The target is a bacterial RNHCP domain-containing protein.

Target sequence: MLDDMDLESCVICDGPLDGVHQTSCQMCGGKFHQPWTKDSDIPQCGRISSHEEALAIVYVCNDCFEGRRP

Starting minibinder sequence: SLELEILKAKLKFAKANLRQDLGRLRLFFEKGEIEAVELMDSLINIQIGIVHRAVAKFEKETDPEFQRLLKEISELIAEHEDIMREVKRANN

A model of the two together, with the target as the first chain:
């Protein structure tokens, strides 16, 4: 009963997250699919950008990037 | 100063970011995911470059917290170099 509790879902597609091919959106806090490779079956549900002013690499889910809050 | 306090807050965020990305780098290396290692390496290098440029004008700053943050970030940078040496050795 408790073996697969708390499996998280992508805020963009509601598909399961595996703890590896994911990251958190710095706008909304939601987790989303980030495959880290070109040949993954995992969708790219956000984007990565750099922001000099924030001293950070920024991960933003597709909804926040496009102005659509989930 | 206000500028220094803002920079220290940003450095704390950058440190946490680096620590998380180094964890991913180690995981990808352990799993043999070479393309993911290459991507994470490039992102970490971008982060390091951003930090270096931001602190360059505070070269003579003596604030203890600032110096501690720089030391901690330098340790993470050294860890990154160590991991990438292991990656290059394994690819021979």
């Amino acid at each position: 009963m408790l073996d697969d509790m708390d499996l998280e879902s992508c805020v963009i597609c509601d598909g399961p997250l595996d703890g590896v091919h994911q990251t958190s959106c710095q706008m909304c806090g939601g987790k989303f699919h980030q495959p880290w490779t070109k040949d993954s079956d995992i969708p790219q549900c956000g984007r990565i950008s750099s922001h000099e002013e924030a001293l950070a690499i920024v991960y933003v889910c597709n909804d926040c990037f496009e102005g659509r809050r989930p | 100063s206000l500028e220094l306090e803002i920079l220290k807050a940003k450095l704390k965020f950058a440190k946490a970011n680096l620590r998380q990305d180094l964890g991913r780098l180690r995981l990808f290396f352990e799993k043999g995911e070479i393309e993911a290692v290459e991507l994470m390496d490039s992102l970490i290098n971008i982060q390091i470059g951003i930090v270096h440029r931001a602190v360059a004008k505070f070269e003579k700053e003596t604030d203890p917290e600032f110096q501690r943050l720089l030391k901690e970030i330098s340790e993470l940078i050294a860890e990154h170099e160590d991991i990438m040496r292991e990656v290059k050795r394994a690819n021979n």

All structures and outcomes described here are computed predictions that have not been verified by measurement.

## Design 1: R24M and E35N

The R24M/E35N variant's predicted grip on the target is about as tight as before. On binder helix 1, Met24 gives up the arginine's hydrogen bond to target Thr23 but stays against Trp36 and reaches Tyr59. On helix 2, Asn35 still touches target Thr37, shedding both a backbone hydrogen bond to Lys38 and a like-charge approach to Asp39. These losses and gains may cancel. The starting sequence remains the parent, the best design so far.

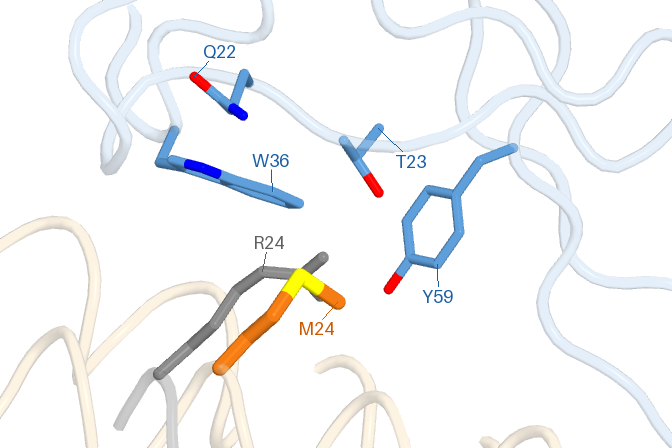
R24M beside target Thr23, Trp36 and Tyr59, with the old side chain gray, the new one orange and target residues blue. In every panel, a dashed line is a polar contact in that particular model; some don't hold up in repeat predictions, and the text doesn't count them.

## Design 2: R24N and I50K

If the binder takes on R24N and I50K, its engagement with the target will likely be preserved. The short Asn24 leaves target Trp36 and only grazes Thr23. On helix 2, Lys50 trades contact with target Glu52 for a hydrogen bond to Ser50, while still lying against Leu55. New contacts from binder Phe13, Ala14 and Asn17 may help compensate. Neither swap is kept.

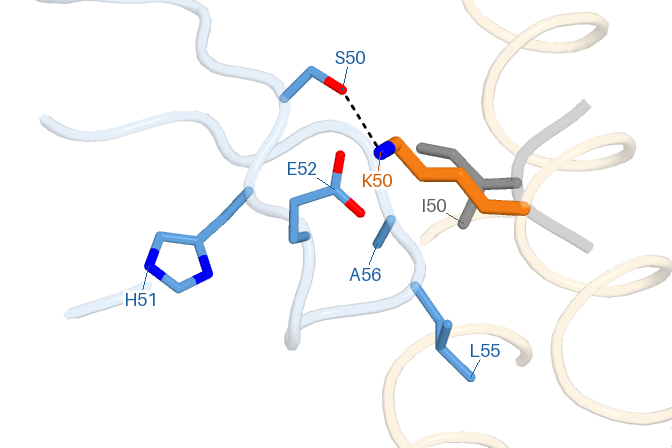
I50K near target Ser50, Glu52 and Leu55.

## Design 3: L11T and F13Y

In predicted binding, the L11T/F13Y variant is essentially unchanged. On helix 1, the smaller Thr11 nearly loses contact with target Leu55, while Tyr13 keeps the ring against target Ala56 and also reaches Gln26. Binder Leu11 therefore appears dispensable, at least in this pairing, and the parent stands.

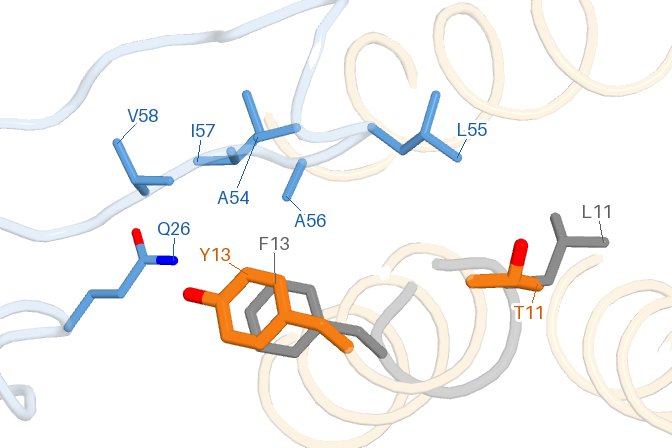
F13Y and L11T beside target Gln26, Leu55 and Ala56.

## Design 4: E35I and L43K

Against the target, the E35I/L43K variant is predicted to perform far worse than the parent. It has no reliably modelled bound position, so its contacts cannot be read. In the parent, Glu35 touches target Thr37, and Leu43 on helix 2 rests against target Ile48. Placing a charge at that hydrophobic contact is the likelier cause, since position 35 tolerates a change in design 1. Both swaps are dropped.

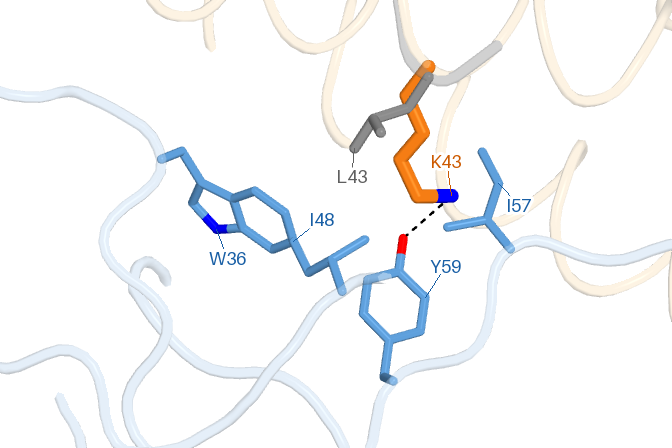
L43K with target Trp36, Ile48, Ile57 and Tyr59.

## Design 5: D21N and R24K

D21N and R24K, applied together, yield a much tighter predicted binder. Both helix 1 positions keep their partners: Asn21 hydrogen-bonds to target Tyr59, and Lys24 bonds to target Thr23 while lying against Trp36. Binder Ala14, Asn17 and Phe28 gain contacts with target Leu55, Ala56 and Val20, respectively. A neutral amide may be cheaper to bury than aspartate, especially against an acidic target, but neither swap is tested alone. This design becomes the parent.

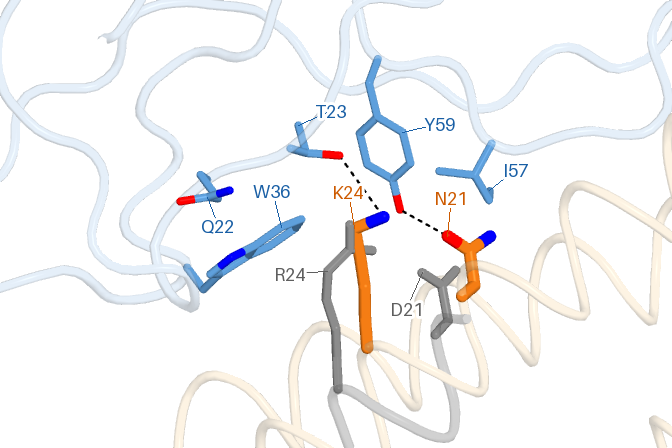
D21N and R24K beside target Thr23, Trp36 and Tyr59.

## Design 6: F13N and M40I

The F13N/M40I variant's modelled grip is looser than the parent's. Binder Phe13 covers target Ala54 and Ala56, whereas the small, polar Asn13 makes no lasting contact. On helix 2, Ile40 meets target Trp36 as methionine does. Loss of the aromatic ring is the more evident explanation, although the branched isoleucine may contribute. The parent is retained.

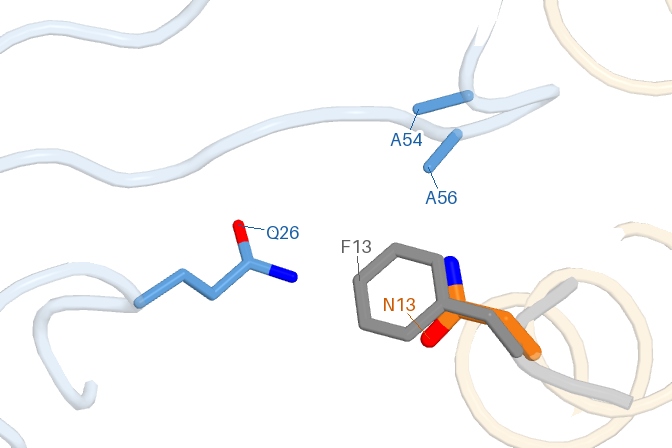
F13N near target Gln26, Ala54 and Ala56.

## Design 7: A14M and K24I

With A14M and K24I, the binder's engagement will likely be severely impaired. No dependable complex emerges. In the parent, Ala14 on helix 1 sits against target Leu55, and Lys24 contacts target Thr23 and Trp36. Isoleucine cannot hydrogen-bond to that threonine, but designs 1 and 2 lose the same bond without net harm, so crowding by the larger Met14 is a plausible cause. Neither swap is kept.

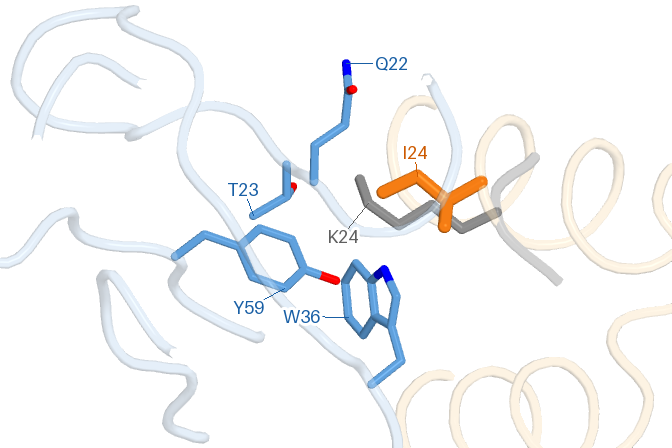
K24I with target Thr23, Trp36 and Tyr59.

## Design 8: L27W and I50N

In computed binding, the L27W/I50N variant is greatly impaired. Trp27 on helix 1 keeps the leucine's contact with target Val20, but binder Lys31 loses its own, perhaps displaced by the bulky ring. Asn50 still touches target Glu52 but no longer Leu55, which the tolerated lysine of design 2 does reach. Either change could account for the decline, and the parent stands.

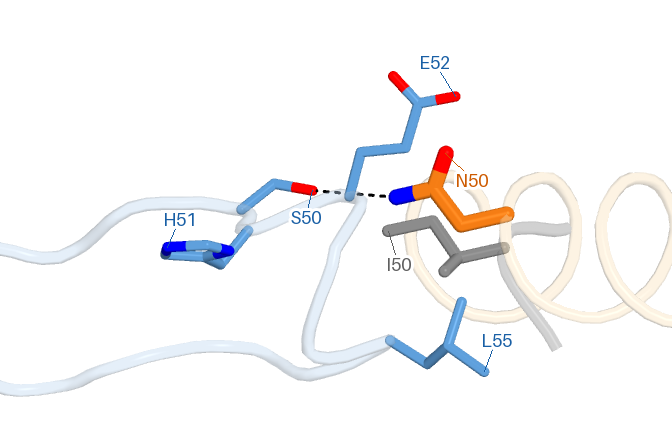
I50N near target Ser50, Glu52 and Leu55.

## Design 9: K10S and E35A

The K10S/E35A variant is expected to perform on par with the parent. On helix 1, Ser10 preserves the lysine's hydrogen bond to the target Glu53 backbone and its contact with Leu55, which may explain why a short side chain suffices. Ala35 only brushes target Trp36 and Thr37, suggesting that the glutamate's contact with Thr37 adds little. The swaps are not carried forward.

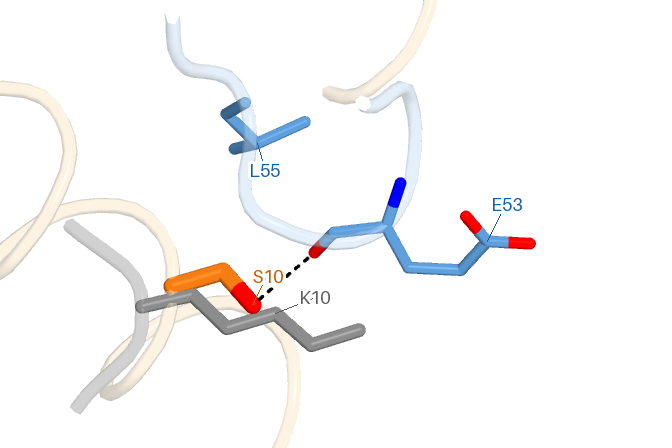
K10S beside target Glu53 and Leu55.

## Design 10: L7M and A14S

L7M and A14S, applied to helix 1, yield a tighter predicted binder. Binder position 7 scarcely reaches target Leu55 as either leucine or methionine. Ser14 keeps the alanine's packing against that leucine and adds a hydrogen bond to its backbone, while binder Phe13 gains contact with target Gln26. The compact hydroxyl plausibly helps, though its effect is not isolated. This design becomes the parent.

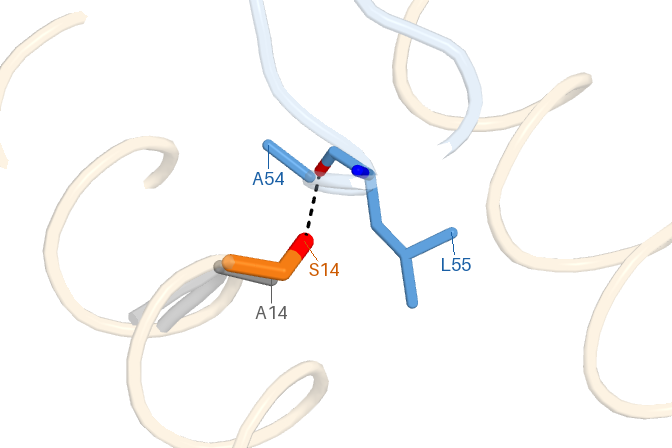
A14S beside target Ala54 and Leu55.

## Design 11: N17L and K24R

The N17L/K24R variant's predicted hold on the target is looser than before. On helix 1, Leu17 still touches target Ala56 but cannot make the asparagine's hydrogen bond to the Ile57 backbone. Arg24 retains target Thr23 and Trp36 but loses Tyr59, and binder Gln47 comes away from target Ile57. Both swaps remove contacts, so they may share the cost. Neither is kept.

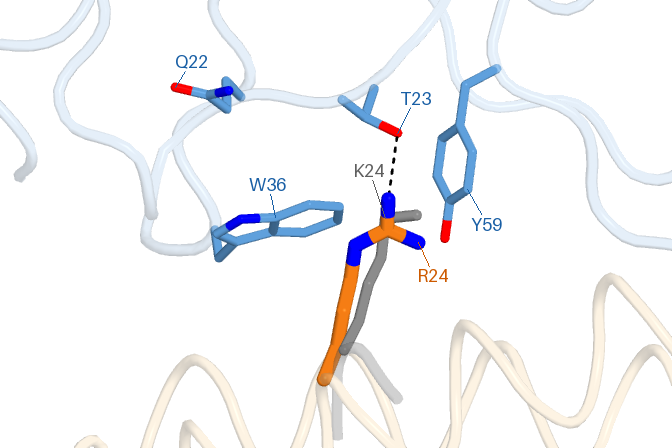
K24R near target Thr23, Trp36 and Tyr59.

## Design 12: N17V and K24E

If the binder takes on N17V and K24E, its engagement will likely be much weaker. Val17 also forfeits the bond to the target Ile57 backbone. Glu24 still bonds to target Thr23 but leaves Trp36 and Tyr59, and binder Gln47 loses its hold on target Leu55 and Ile57. The drop is larger than in design 11, possibly because a carboxylate suits these aromatic rings less than a long cationic side chain does. The parent is retained.

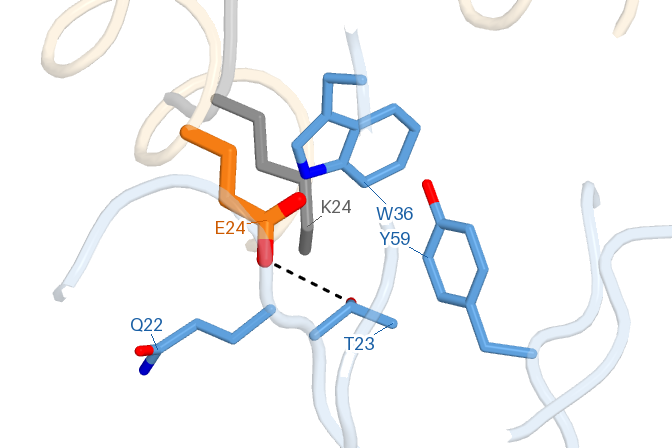
K24E near target Thr23, Trp36 and Tyr59.

## Design 13: A36V and Q47M

In modelled binding, the A36V/Q47M variant is strongly impaired. On helix 2, Val36 remains against target Trp36. Met47 keeps contact with target Ala56 and Ile57 but lacks the glutamine's hydrogen bond to the Leu55 backbone. Covering a polar backbone group without pairing it could be costly, as could the extra bulk of valine. Both swaps are dropped.

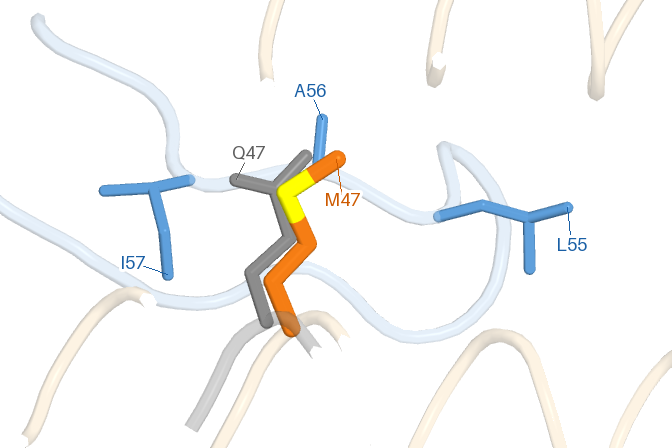
Q47M beside target Leu55, Ala56 and Ile57.

## Design 14: I50V and R53Q

Against the target, the I50V/R53Q variant is predicted to perform worse than the parent. Val50 keeps the contacts with target Glu52 and Leu55, but Gln53, a turn further along helix 2, loses the arginine's salt bridge to that glutamate and finds no stable partner. Binder Ile46 also leaves target Ile57. The missing charge pair probably contributes, perhaps alongside thinner packing. The parent stands.

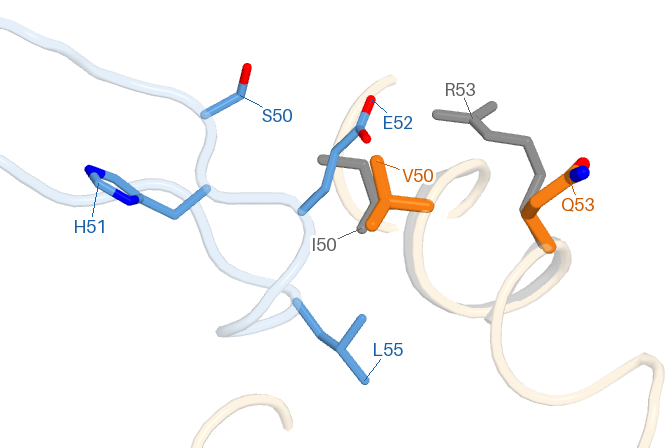
I50V and R53Q near target Glu52 and Leu55.

## Design 15: L43P and I50K

L43P and I50K, applied to the parent, yield a far looser predicted binder. The variant cannot be placed on the target with any certainty. In the parent, Leu43 contacts target Ile48 and Ile57, and Ile50 contacts target Glu52 and Leu55. Because I50K is tolerated in design 2, suspicion falls on proline, which removes the leucine's bulk and tends to break helices. Neither swap is kept.

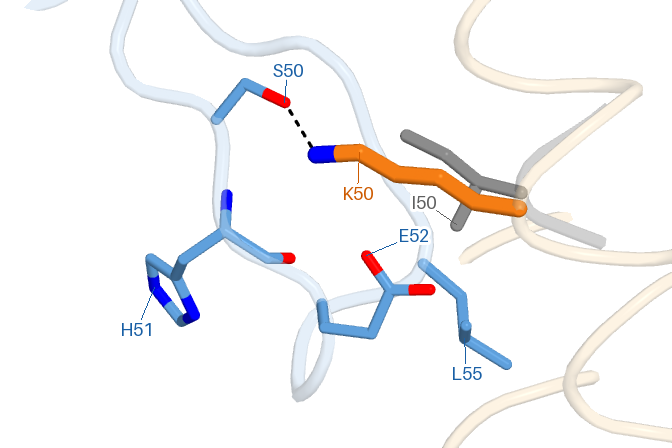
I50K with target Ser50, Glu52 and Leu55.

## Design 16: M40V and L43F

The M40V/L43F variant's computed grip is much looser than the parent's. Val40 still meets target Trp36, and Phe43 still meets target Ile48 and Ile57, so the contacts do not explain the result. A poorly fitting ring or valine's low helix propensity could be responsible. The swaps are discarded.

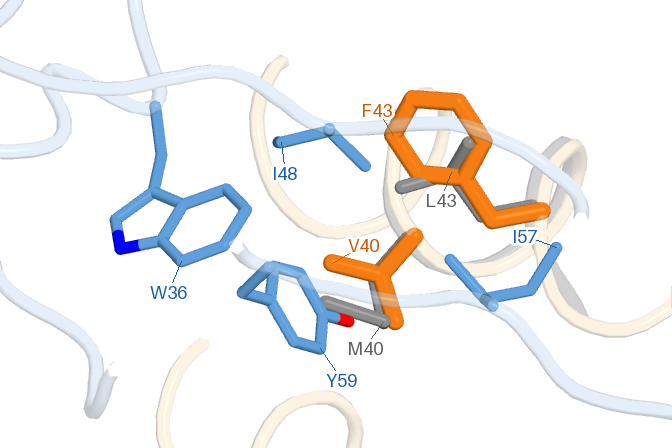
L43F and M40V beside target Trp36, Ile48 and Ile57.

## Overall best design and target preferences

The best overall is design 10, which carries L7M, A14S, D21N and R24K and is predicted to bind far better than the starting minibinder.

Final sequence: SLELEIMKAKLKFSKANLRQNLGKLRLFFEKGEIEAVELMDSLINIQIGIVHRAVAKFEKETDPEFQRLLKEISELIAEHEDIMREVKRANN

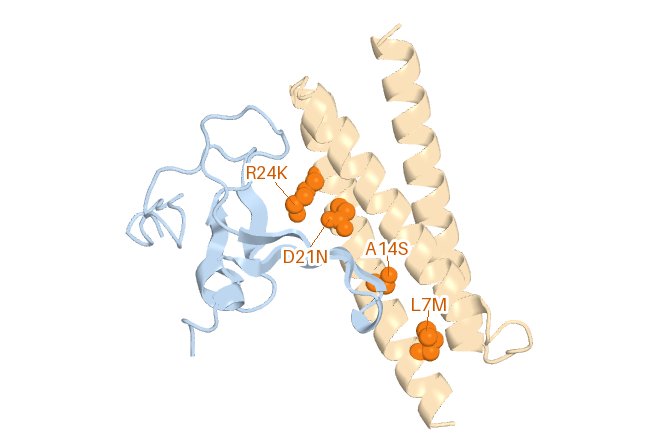
The final complex, with the target pale blue, the binder pale orange and side chains that differ from the start as orange spheres.

The predictions favor two helices that cover the target's Leu55 to Ile57 strand while pairing with its backbone. On the binder, this calls for a small hydroxyl at Ser14 and amides at Asn17 and Gln47. Nearby, they favor a neutral Asn21 bonded to target Tyr59, together with a Lys24 that spans target Thr23, Trp36 and Tyr59.

Hydrophobic packing surrounds these bonds. The preferred binder has an aromatic Phe13 over target Ala54 and Ala56, Leu43 against target Ile48 and Ile57, and enough hydrocarbon at position 50 to reach target Leu55. Binder Phe28, Ala36, Leu39 and Met40 gather around target Trp36, and binder Arg53 supplies a positive partner for target Glu52.

Binder positions 10, 11 and 35 appear permissive. With the caveat that every swap comes in a pair, the predictions argue against bulk at position 14, nonpolar replacements at 17 or 47, a negative charge at 24, and a charge, proline or aromatic ring at 43.